The target was a ProQ/FinO family protein from Pseudomonas, or possibly one domain of it. Members of this family are known for binding RNA.

Target sequence: MSGSITANRKRKRLERTLDLIAALQARHPLAFAPKNSHPVQPLAADIVTQAYESLKSTDPTVTLYEVGQAVEYWEGRKFYLKSFETATHRIDLAGHPAGTLDEADREKALSRKQSIVSQRQINE

Starting nanobody (VHH): QVQLQESGGGLVQAGGSLRLSCAASGSGVKVLYMGWYRQAPGKEREQVAGITRLRHIYYADSVKGRFTISRDNDTVYLQMNSLKPEDTAVYYCAAKVVDFDPDLDFSLYWGQGTQVTVSS

In silico complex, binder last:
Amino acid sequence: MSGSITANRKRKRLERTLDLIAALQARHPLAFAPKNSHPVQPLAADIVTQAYESLKSTDPTVTLYEVGQAVEYWEGRKFYLKSFETATHRIDLAGHPAGTLDEADREKALSRKQSIVSQRQINE
Amino acid sequence: QVQLQESGGGLVQAGGSLRLSCAASGSGVKVLYMGWYRQAPGKEREQVAGITRLRHIYYADSVKGRFTISRDNDTVYLQMNSLKPEDTAVYYCAAKVVDFDPDLDFSLYWGQGTQVTVSS
Repeated sequence: MSGSITANRKRKRLERTLDLIAALQARHPLAFAPKNSHPVQPLAADIVTQAYESLKSTDPTVTLYEVGQAVEYWEGRKFYLKSFETATHRIDLAGHPAGTLDEADREKALSRKQSIVSQRQINE
Repeated sequence: QVQLQESGGGLVQAGGSLRLSCAASGSGVKVLYMGWYRQAPGKEREQVAGITRLRHIYYADSVKGRFTISRDNDTVYLQMNSLKPEDTAVYYCAAKVVDFDPDLDFSLYWGQGTQVTVSS
């Protein structure tokens, strides 16, 4: 058999996360911009709550926990972390300014981005 | 790996209708999202409508009530009614598929586009 039971469950959880991100991108393209469509920017501290209320309005099966997982996955991507290089503020679900960035936030994001780049180079 | 086949564009008088379709194909492909985008000369590409396999739907404000997106498996349709000259653009089909490769983050696959021209 290809793949273990644990690997299959992990793939299904990731597939659900990708479905929720696709829904967020479809509904809120300014906040969850598709690649090469709009600039990606750091998100507001309460973005998980905003995203949850939006998706729940038409899909009652959506839970706060799984939206939190989807946002965490998005915020861990290299393109998202890179946005801290030039961003001056965070945005809400509608793309409006929703908080500032301090230097600690910027340093943390760029350090995490560098860890991803270094790990990929080692694995290649 | 993913191919998008668009059809249904053309020339129509204001007030008329057109129906666009796009089929996504590829071995082992699971399509998370399909949508329609448009680009008029001198303007940026904008999302017109989108639909996920979870049935979340988006419409741009400029087309609400006139355009209807629908999906049958991996084929997406855009019914465009009450067309206006400002709807004139190249319309692109786009799709997002399941991909577990962390290097292929949330990219869209794009069709080649189909011209829609609405004359006054």

The site lay along the target's helical stretch from E15 to R27, with neighbouring residues including T58, D59, Y73, W74, R77, F79 and R120. Residues are numbered sequentially along each chain, not by an antibody scheme. All structures and binding outcomes here were computed, not measured.

In the starting model, the nanobody's CDR2 faced the target's E15 and D19, while CDR3 reached the aromatic and basic residues around W74 and R77. Each mutant was built on, and compared with, the best design so far, called the template.

The CDR3 mutation D105E was predicted to be neutral. The longer glutamate kept the salt bridge to the target's R77 and added packing and a hydrogen bond with its Y73. Elsewhere, the binder's H56, F100 and P102 each lost a contact, which may have cancelled the gain. The template stayed as it was.

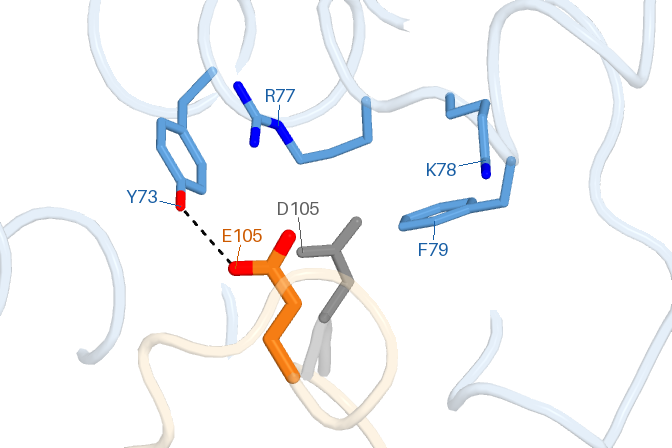
D105E near the target's Y73, R77, K78 and F79, with the old side chain gray, the new one orange and target residues blue. Dashes in these pictures mark polar contacts in a single prediction; the text follows the consensus of the predictions, so the two can differ.

R53S, in CDR2, was expected to reduce affinity sharply. The arginine had packed against the target's E15 and D19 and formed salt bridges with both. Serine has neither the charge nor the reach for this, and the mutant could not be placed reliably on the target.

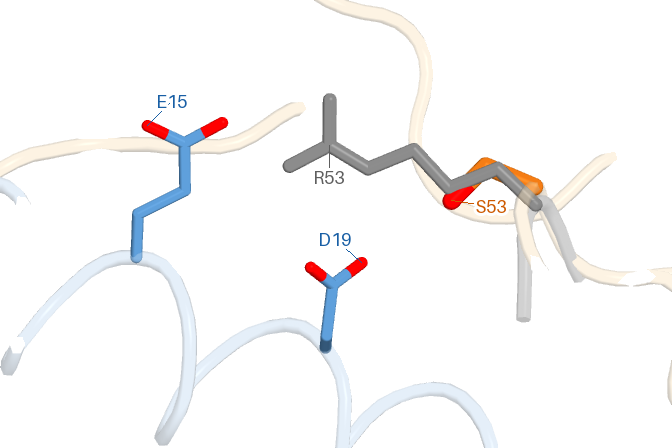
R53S laid onto the earlier design's pose, with the target's E15 and D19.

At the same position, R53Q was predicted to be strongly deleterious. Glutamine restores some length and can donate hydrogen bonds, yet no dependable complex emerged. Together, the two mutants suggested that the starting pose relied on a positive charge beside the target's acidic pair, so R53 was kept.

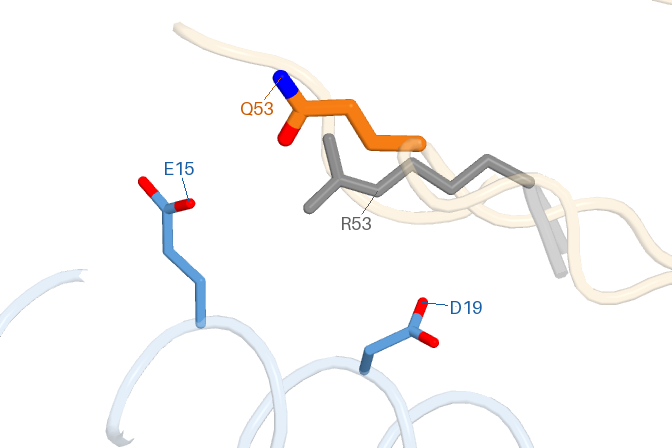
R53Q beside the target's E15 and D19.

Combining Y33K in CDR1 with D105Y was predicted to diminish binding greatly. The binder gave up a tyrosine that had rested on the target's A26 and the aspartate that had paired with its R77. With the mutant's pose uncertain, the loss could not be assigned to either mutation.

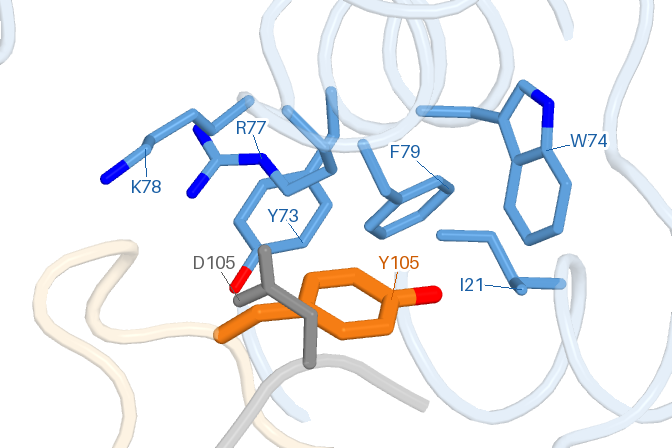
D105Y among the target's I21, Y73, W74, R77, K78 and F79.

K96H, in CDR3, was expected to reduce affinity. The lysine had donated a hydrogen bond to the target's Q25, which the shorter, stiffer histidine perhaps could not reach. No convincing binding mode was found, and the starting design remained the template.

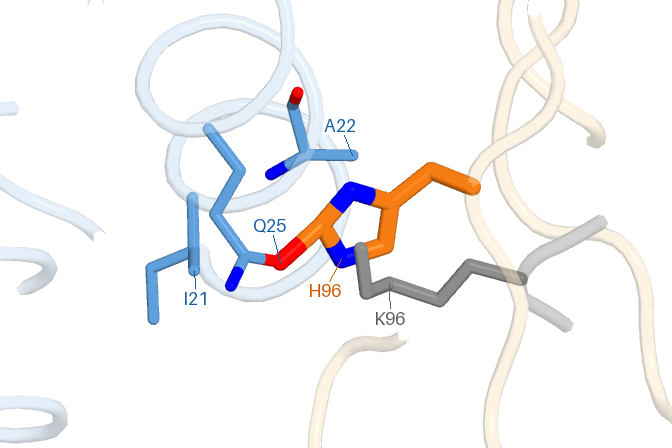
K96H near the target's I21, A22 and Q25.

The triple mutant R55G, K96Y and P102E was predicted to boost binding greatly. At position 96, the hydrogen bond gave way to a tyrosine packed against the target's Q25, A26 and P34, a surface that suits a broad ring. Position 55 in CDR2 made no lasting contact before or after, and E102 in CDR3 lost the proline's backbone hydrogen bond to the target's R77. The binder's L32 and Y33 gained packing on the target's A22, while T52 lost its hold there.

The new tyrosine packing was the most visible explanation, but removing a proline and adding a glycine can also reshape loops, so the credit could not be divided. This mutant became the template.

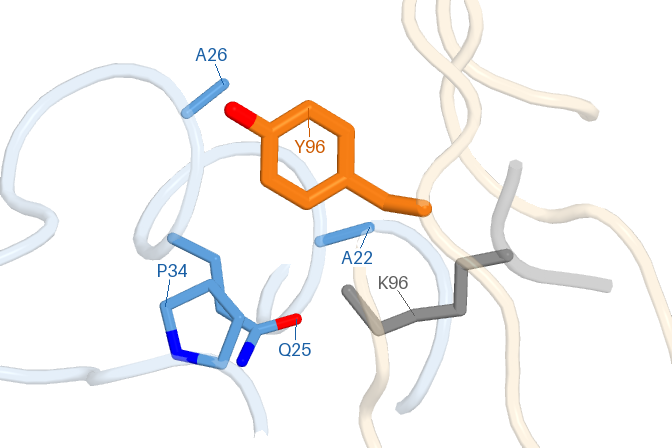
K96Y with the target's A22, Q25, A26 and P34.

H56I in CDR2, together with D105E, was predicted to be beneficial. Isoleucine gave up the histidine's hydrogen bonds to the target's R16 and D59 but still packed on D59. Position 105 by now faced the target's K35, and glutamate kept that salt bridge while adding packing. The binder's T52 also gained contact with the target's A23, and D103 paired with its K78. D105E alone had been neutral, but with a different partner, so either mutation might have helped. Both were carried forward.

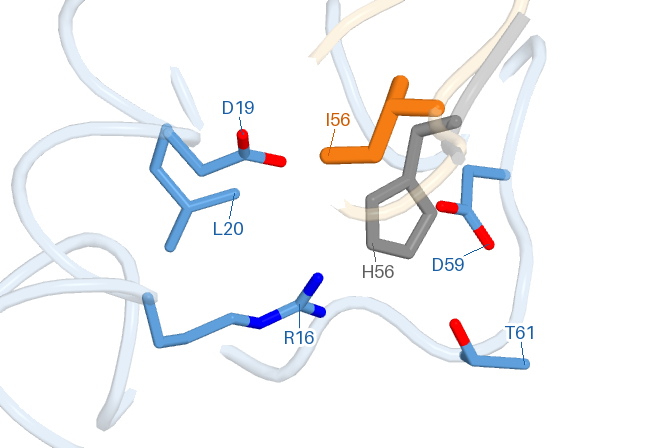
H56I with the target's R16, D19, L20, D59 and T61.

Pairing L54K with the reversion I56H, both in CDR2, was expected to reduce affinity substantially. The lysine formed a salt bridge with the target's E15, but the leucine's packing on R16 and D19 disappeared, as did the backbone hydrogen bonds from binder positions 53 and 54 to D19. H56 only grazed the target's D59. One new ion pair apparently could not make up for a less well seated loop, and the template was retained.

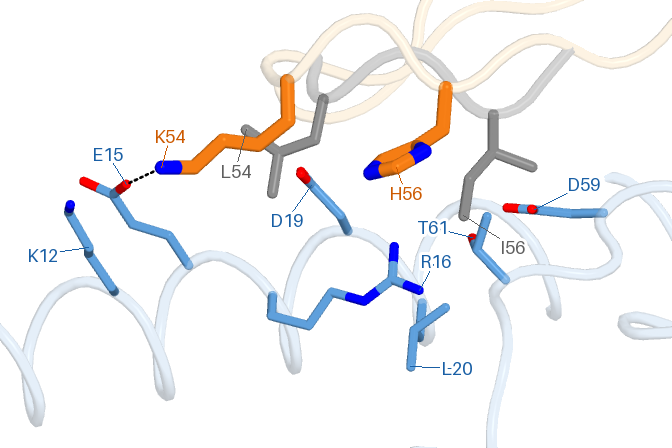
I56H and L54K with the target's K12, E15, R16, D19, L20, D59 and T61.

The mutant carrying Y33E, I57A and F106Y was predicted to be highly deleterious. In the template, Y33 covered the target's A22 and A26, I57 in CDR2 scarcely reached its T58, and F106 in CDR3 nestled among its L18, I21, Q25, W74 and R77. An acid over the alanines or a hydroxyl in that largely nonpolar pocket could each be costly, but there was no trustworthy pose from which to judge.

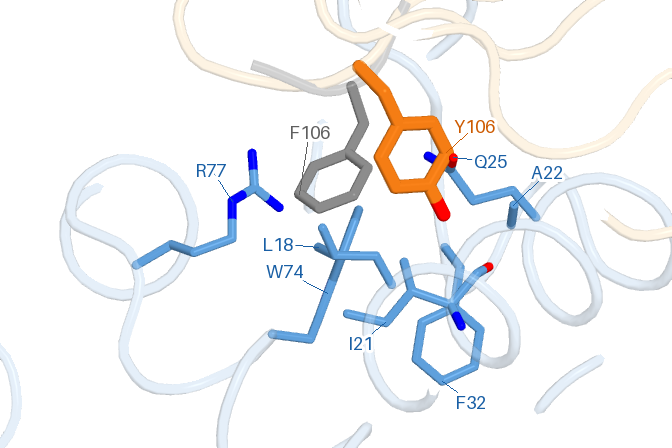
F106Y laid onto the earlier design's pose, with the target's L18, I21, A22, Q25, F32, W74 and R77.

Two CDR3 mutations, D103W and F106W, were together predicted to diminish binding. W103 packed on the target's K78 and R120 but lost the aspartate's salt bridges to them. W106 kept the phenylalanine's contacts and also reached the target's Y73 and F79. Touching more of the target did not help, perhaps because the bulky rings fitted less comfortably.

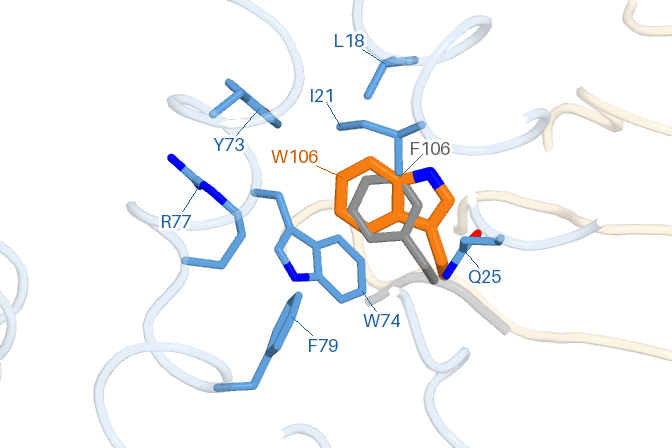
F106W among the target's L18, I21, Q25, Y73, W74, R77 and F79.

L54G was expected to leave affinity about the same, and it was not adopted. Glycine lost the packing on the target's R16 and D19 but preserved the backbone hydrogen bond to D19. This suggested that the main chain mattered more here than the leucine side chain.

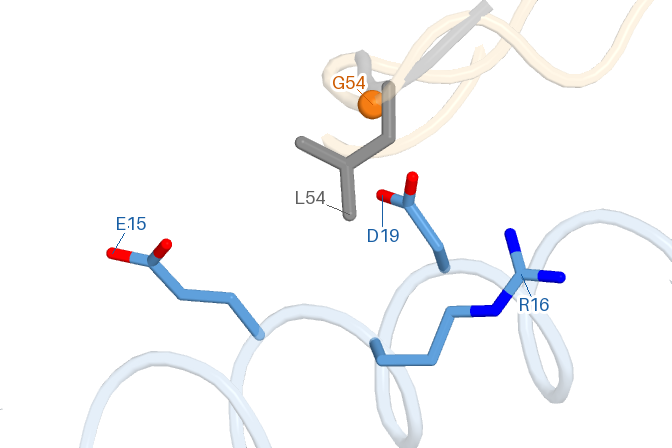
L54G beside the target's E15, R16 and D19.

The single mutation Y33R was predicted to be neutral. Arginine lay across the target's A22 and A26 as tyrosine had, presumably using the nonpolar part of its long side chain, and a few CDR3 contacts were exchanged. An aromatic ring thus seemed optional at this position, although the template kept Y33.

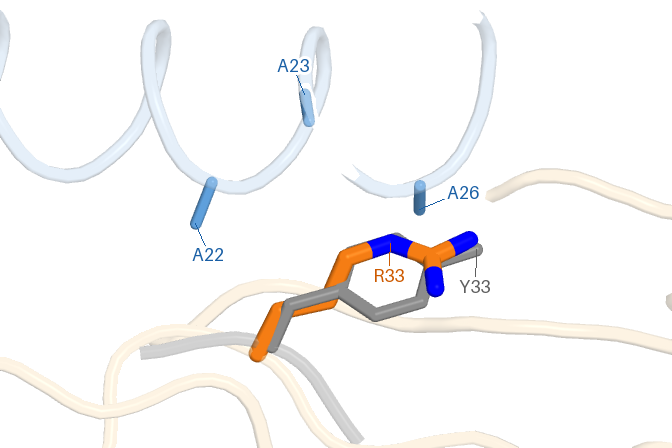
Y33R with the target's A22, A23 and A26.

L54F combined with F106N was expected to reduce affinity severely. F54 packed on the target's E15 and D19 and kept its backbone hydrogen bond. N106 retained the main-chain link to the target's K35 and formed a hydrogen bond with Q25, but lost all the packing in the pocket. The binder's D103 also lost both salt bridges. Vacating a hydrophobic pocket was the likeliest cause, though F106N was not tested alone.

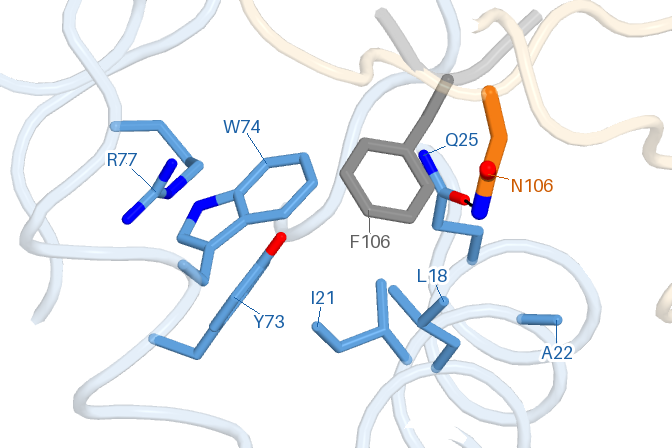
F106N among the target's L18, I21, A22, Q25, Y73, W74 and R77.

For D103G, the predicted effect was neutral, and the template was unchanged. Glycine gave up the salt bridges to the target's K78 and R120, while the binder's I56 picked up contact with the target's L20. Those ion pairs appeared dispensable, as exposed ones often are because water competes for the charges. Their loss alone therefore probably did not explain the earlier double tryptophan result.

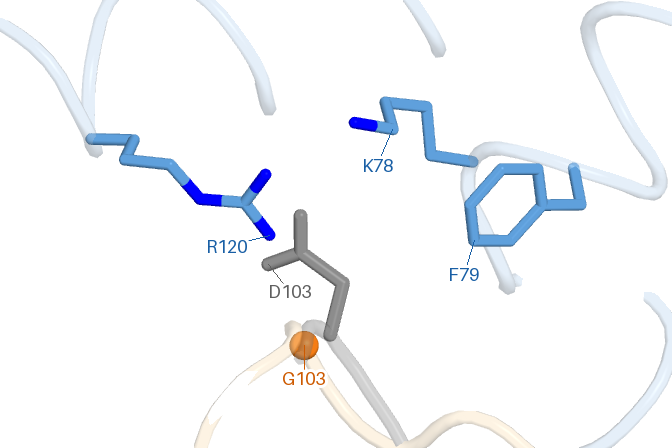
D103G near the target's K78, F79 and R120.

L104V, in CDR3, was expected to enhance affinity. Leucine had packed only on the target's Y73, whereas valine also packed on R77 and made a backbone hydrogen bond to it. Nearby, the binder's E102 backbone bonded to the target's R120, D103 traded its K78 salt bridge for a bond to that residue's backbone, and V98 gained packing on the target's L18. The shorter side chain seemingly let the loop settle closer. This mutant became the template.

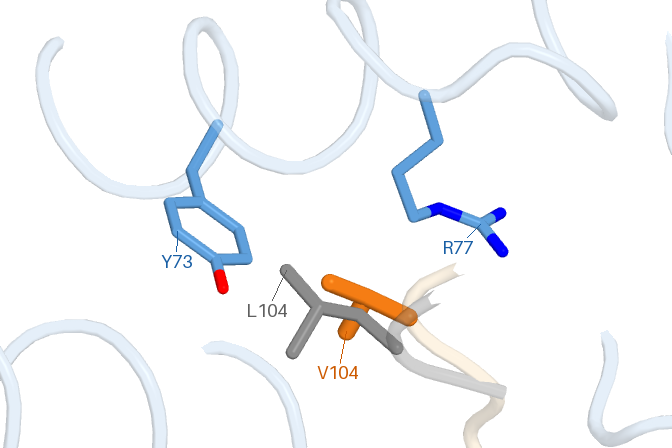
L104V with the target's Y73 and R77.

The CDR3 pair Y96N and L108Y was predicted to be deleterious. Asparagine touched the target's A22 and formed a hydrogen bond with Q25, but no longer covered A26 and P34. Y108 kept the leucine's contact with P34 and reached the target's A26 and N36, while the binder's F106 lost packing on the target's Q25 and Y73. A ring at position 108 apparently could not stand in for one at 96.

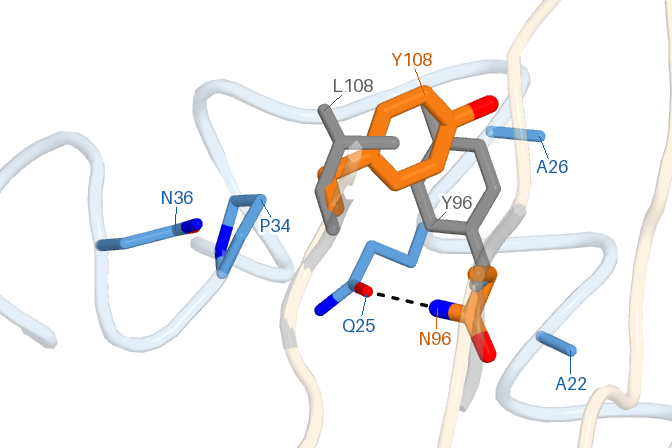
Y96N and L108Y with the target's A22, Q25, A26, P34 and N36.

Y33H, L54E and Y96F in combination were predicted to diminish binding. H33 kept the contacts with the target's two alanines, but F96 no longer reached its P34. E54 gained a salt bridge to the target's R16 while losing the leucine's packing and placing a negative charge beside D19. Since glycine had been tolerated there, repulsion was a more plausible cost than lost packing, though the other mutations may have contributed.

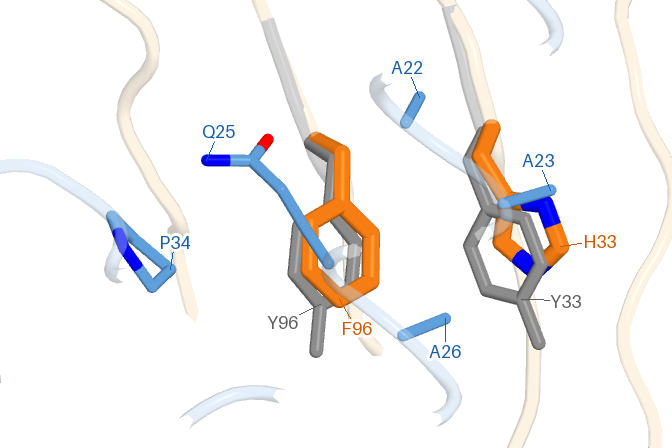
Y96F and Y33H with the target's A22, A23, Q25, A26 and P34.

A mutant with Y33L, Y96D and L108Y was expected to reduce affinity drastically. All three positions had packed on the patch formed by the target's A22, Q25, A26 and P34. Replacing the ring at 96 with a small acid would suit that uncharged surface poorly, but the pose was too uncertain to confirm this.

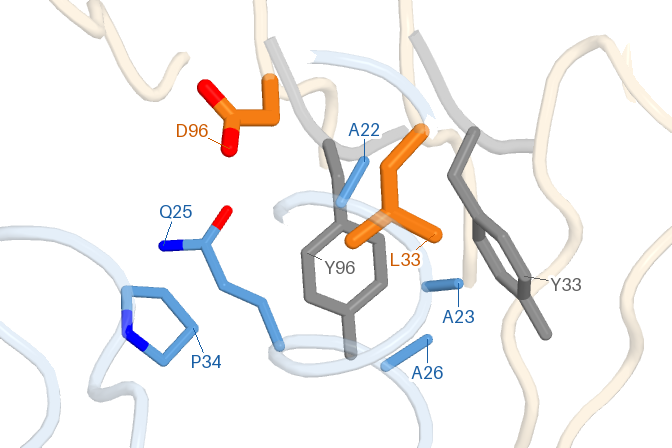
Y33L and Y96D with the target's A22, A23, Q25, A26 and P34.

The best design overall was the template established by L104V, which also carried R55G, H56I, K96Y, P102E and D105E. Its interface was modelled with confidence, and it was predicted to bind far better than the starting nanobody.

Final sequence: QVQLQESGGGLVQAGGSLRLSCAASGSGVKVLYMGWYRQAPGKEREQVAGITRLGIIYYADSVKGRFTISRDNDTVYLQMNSLKPEDTAVYYCAAYVVDFDEDVEFSLYWGQGTQVTVSS

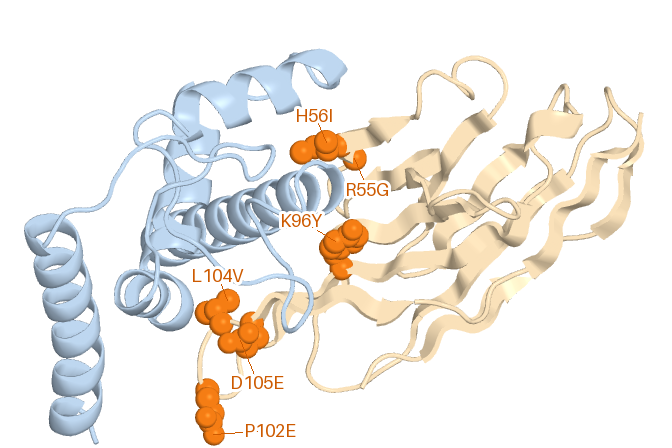
The whole final complex, with the target pale blue, the binder pale orange and side chains that differ from the start as orange spheres.

The predictions favored a binder anchored by CDR3 packing. They pointed to phenylalanine at 106 in the pocket around the target's L18, I21 and W74, and tyrosine at 96 across its Q25, A26 and P34, although changes to both were mostly tested alongside other mutations. A compact valine at 104, against the target's Y73 and R77, was the one gain traced to a single mutation. Glutamate at 105 lay against the target's K35, and either tyrosine or arginine at 33 could cover its A22 and A26.

In CDR2, the models favored backbone hydrogen bonds from positions 53 and 54 to the target's D19, with isoleucine at 56 against its D59. Arginine at 53 appeared necessary in the starting design, though its salt bridges were absent from the final model. The side chains at 54 and 103 could each be removed with little predicted cost. Judging from the combined mutants, the changes to avoid were small polar residues at 96 or 106, larger rings at 106, and charges at 54 beside the target's mix of acidic and basic residues.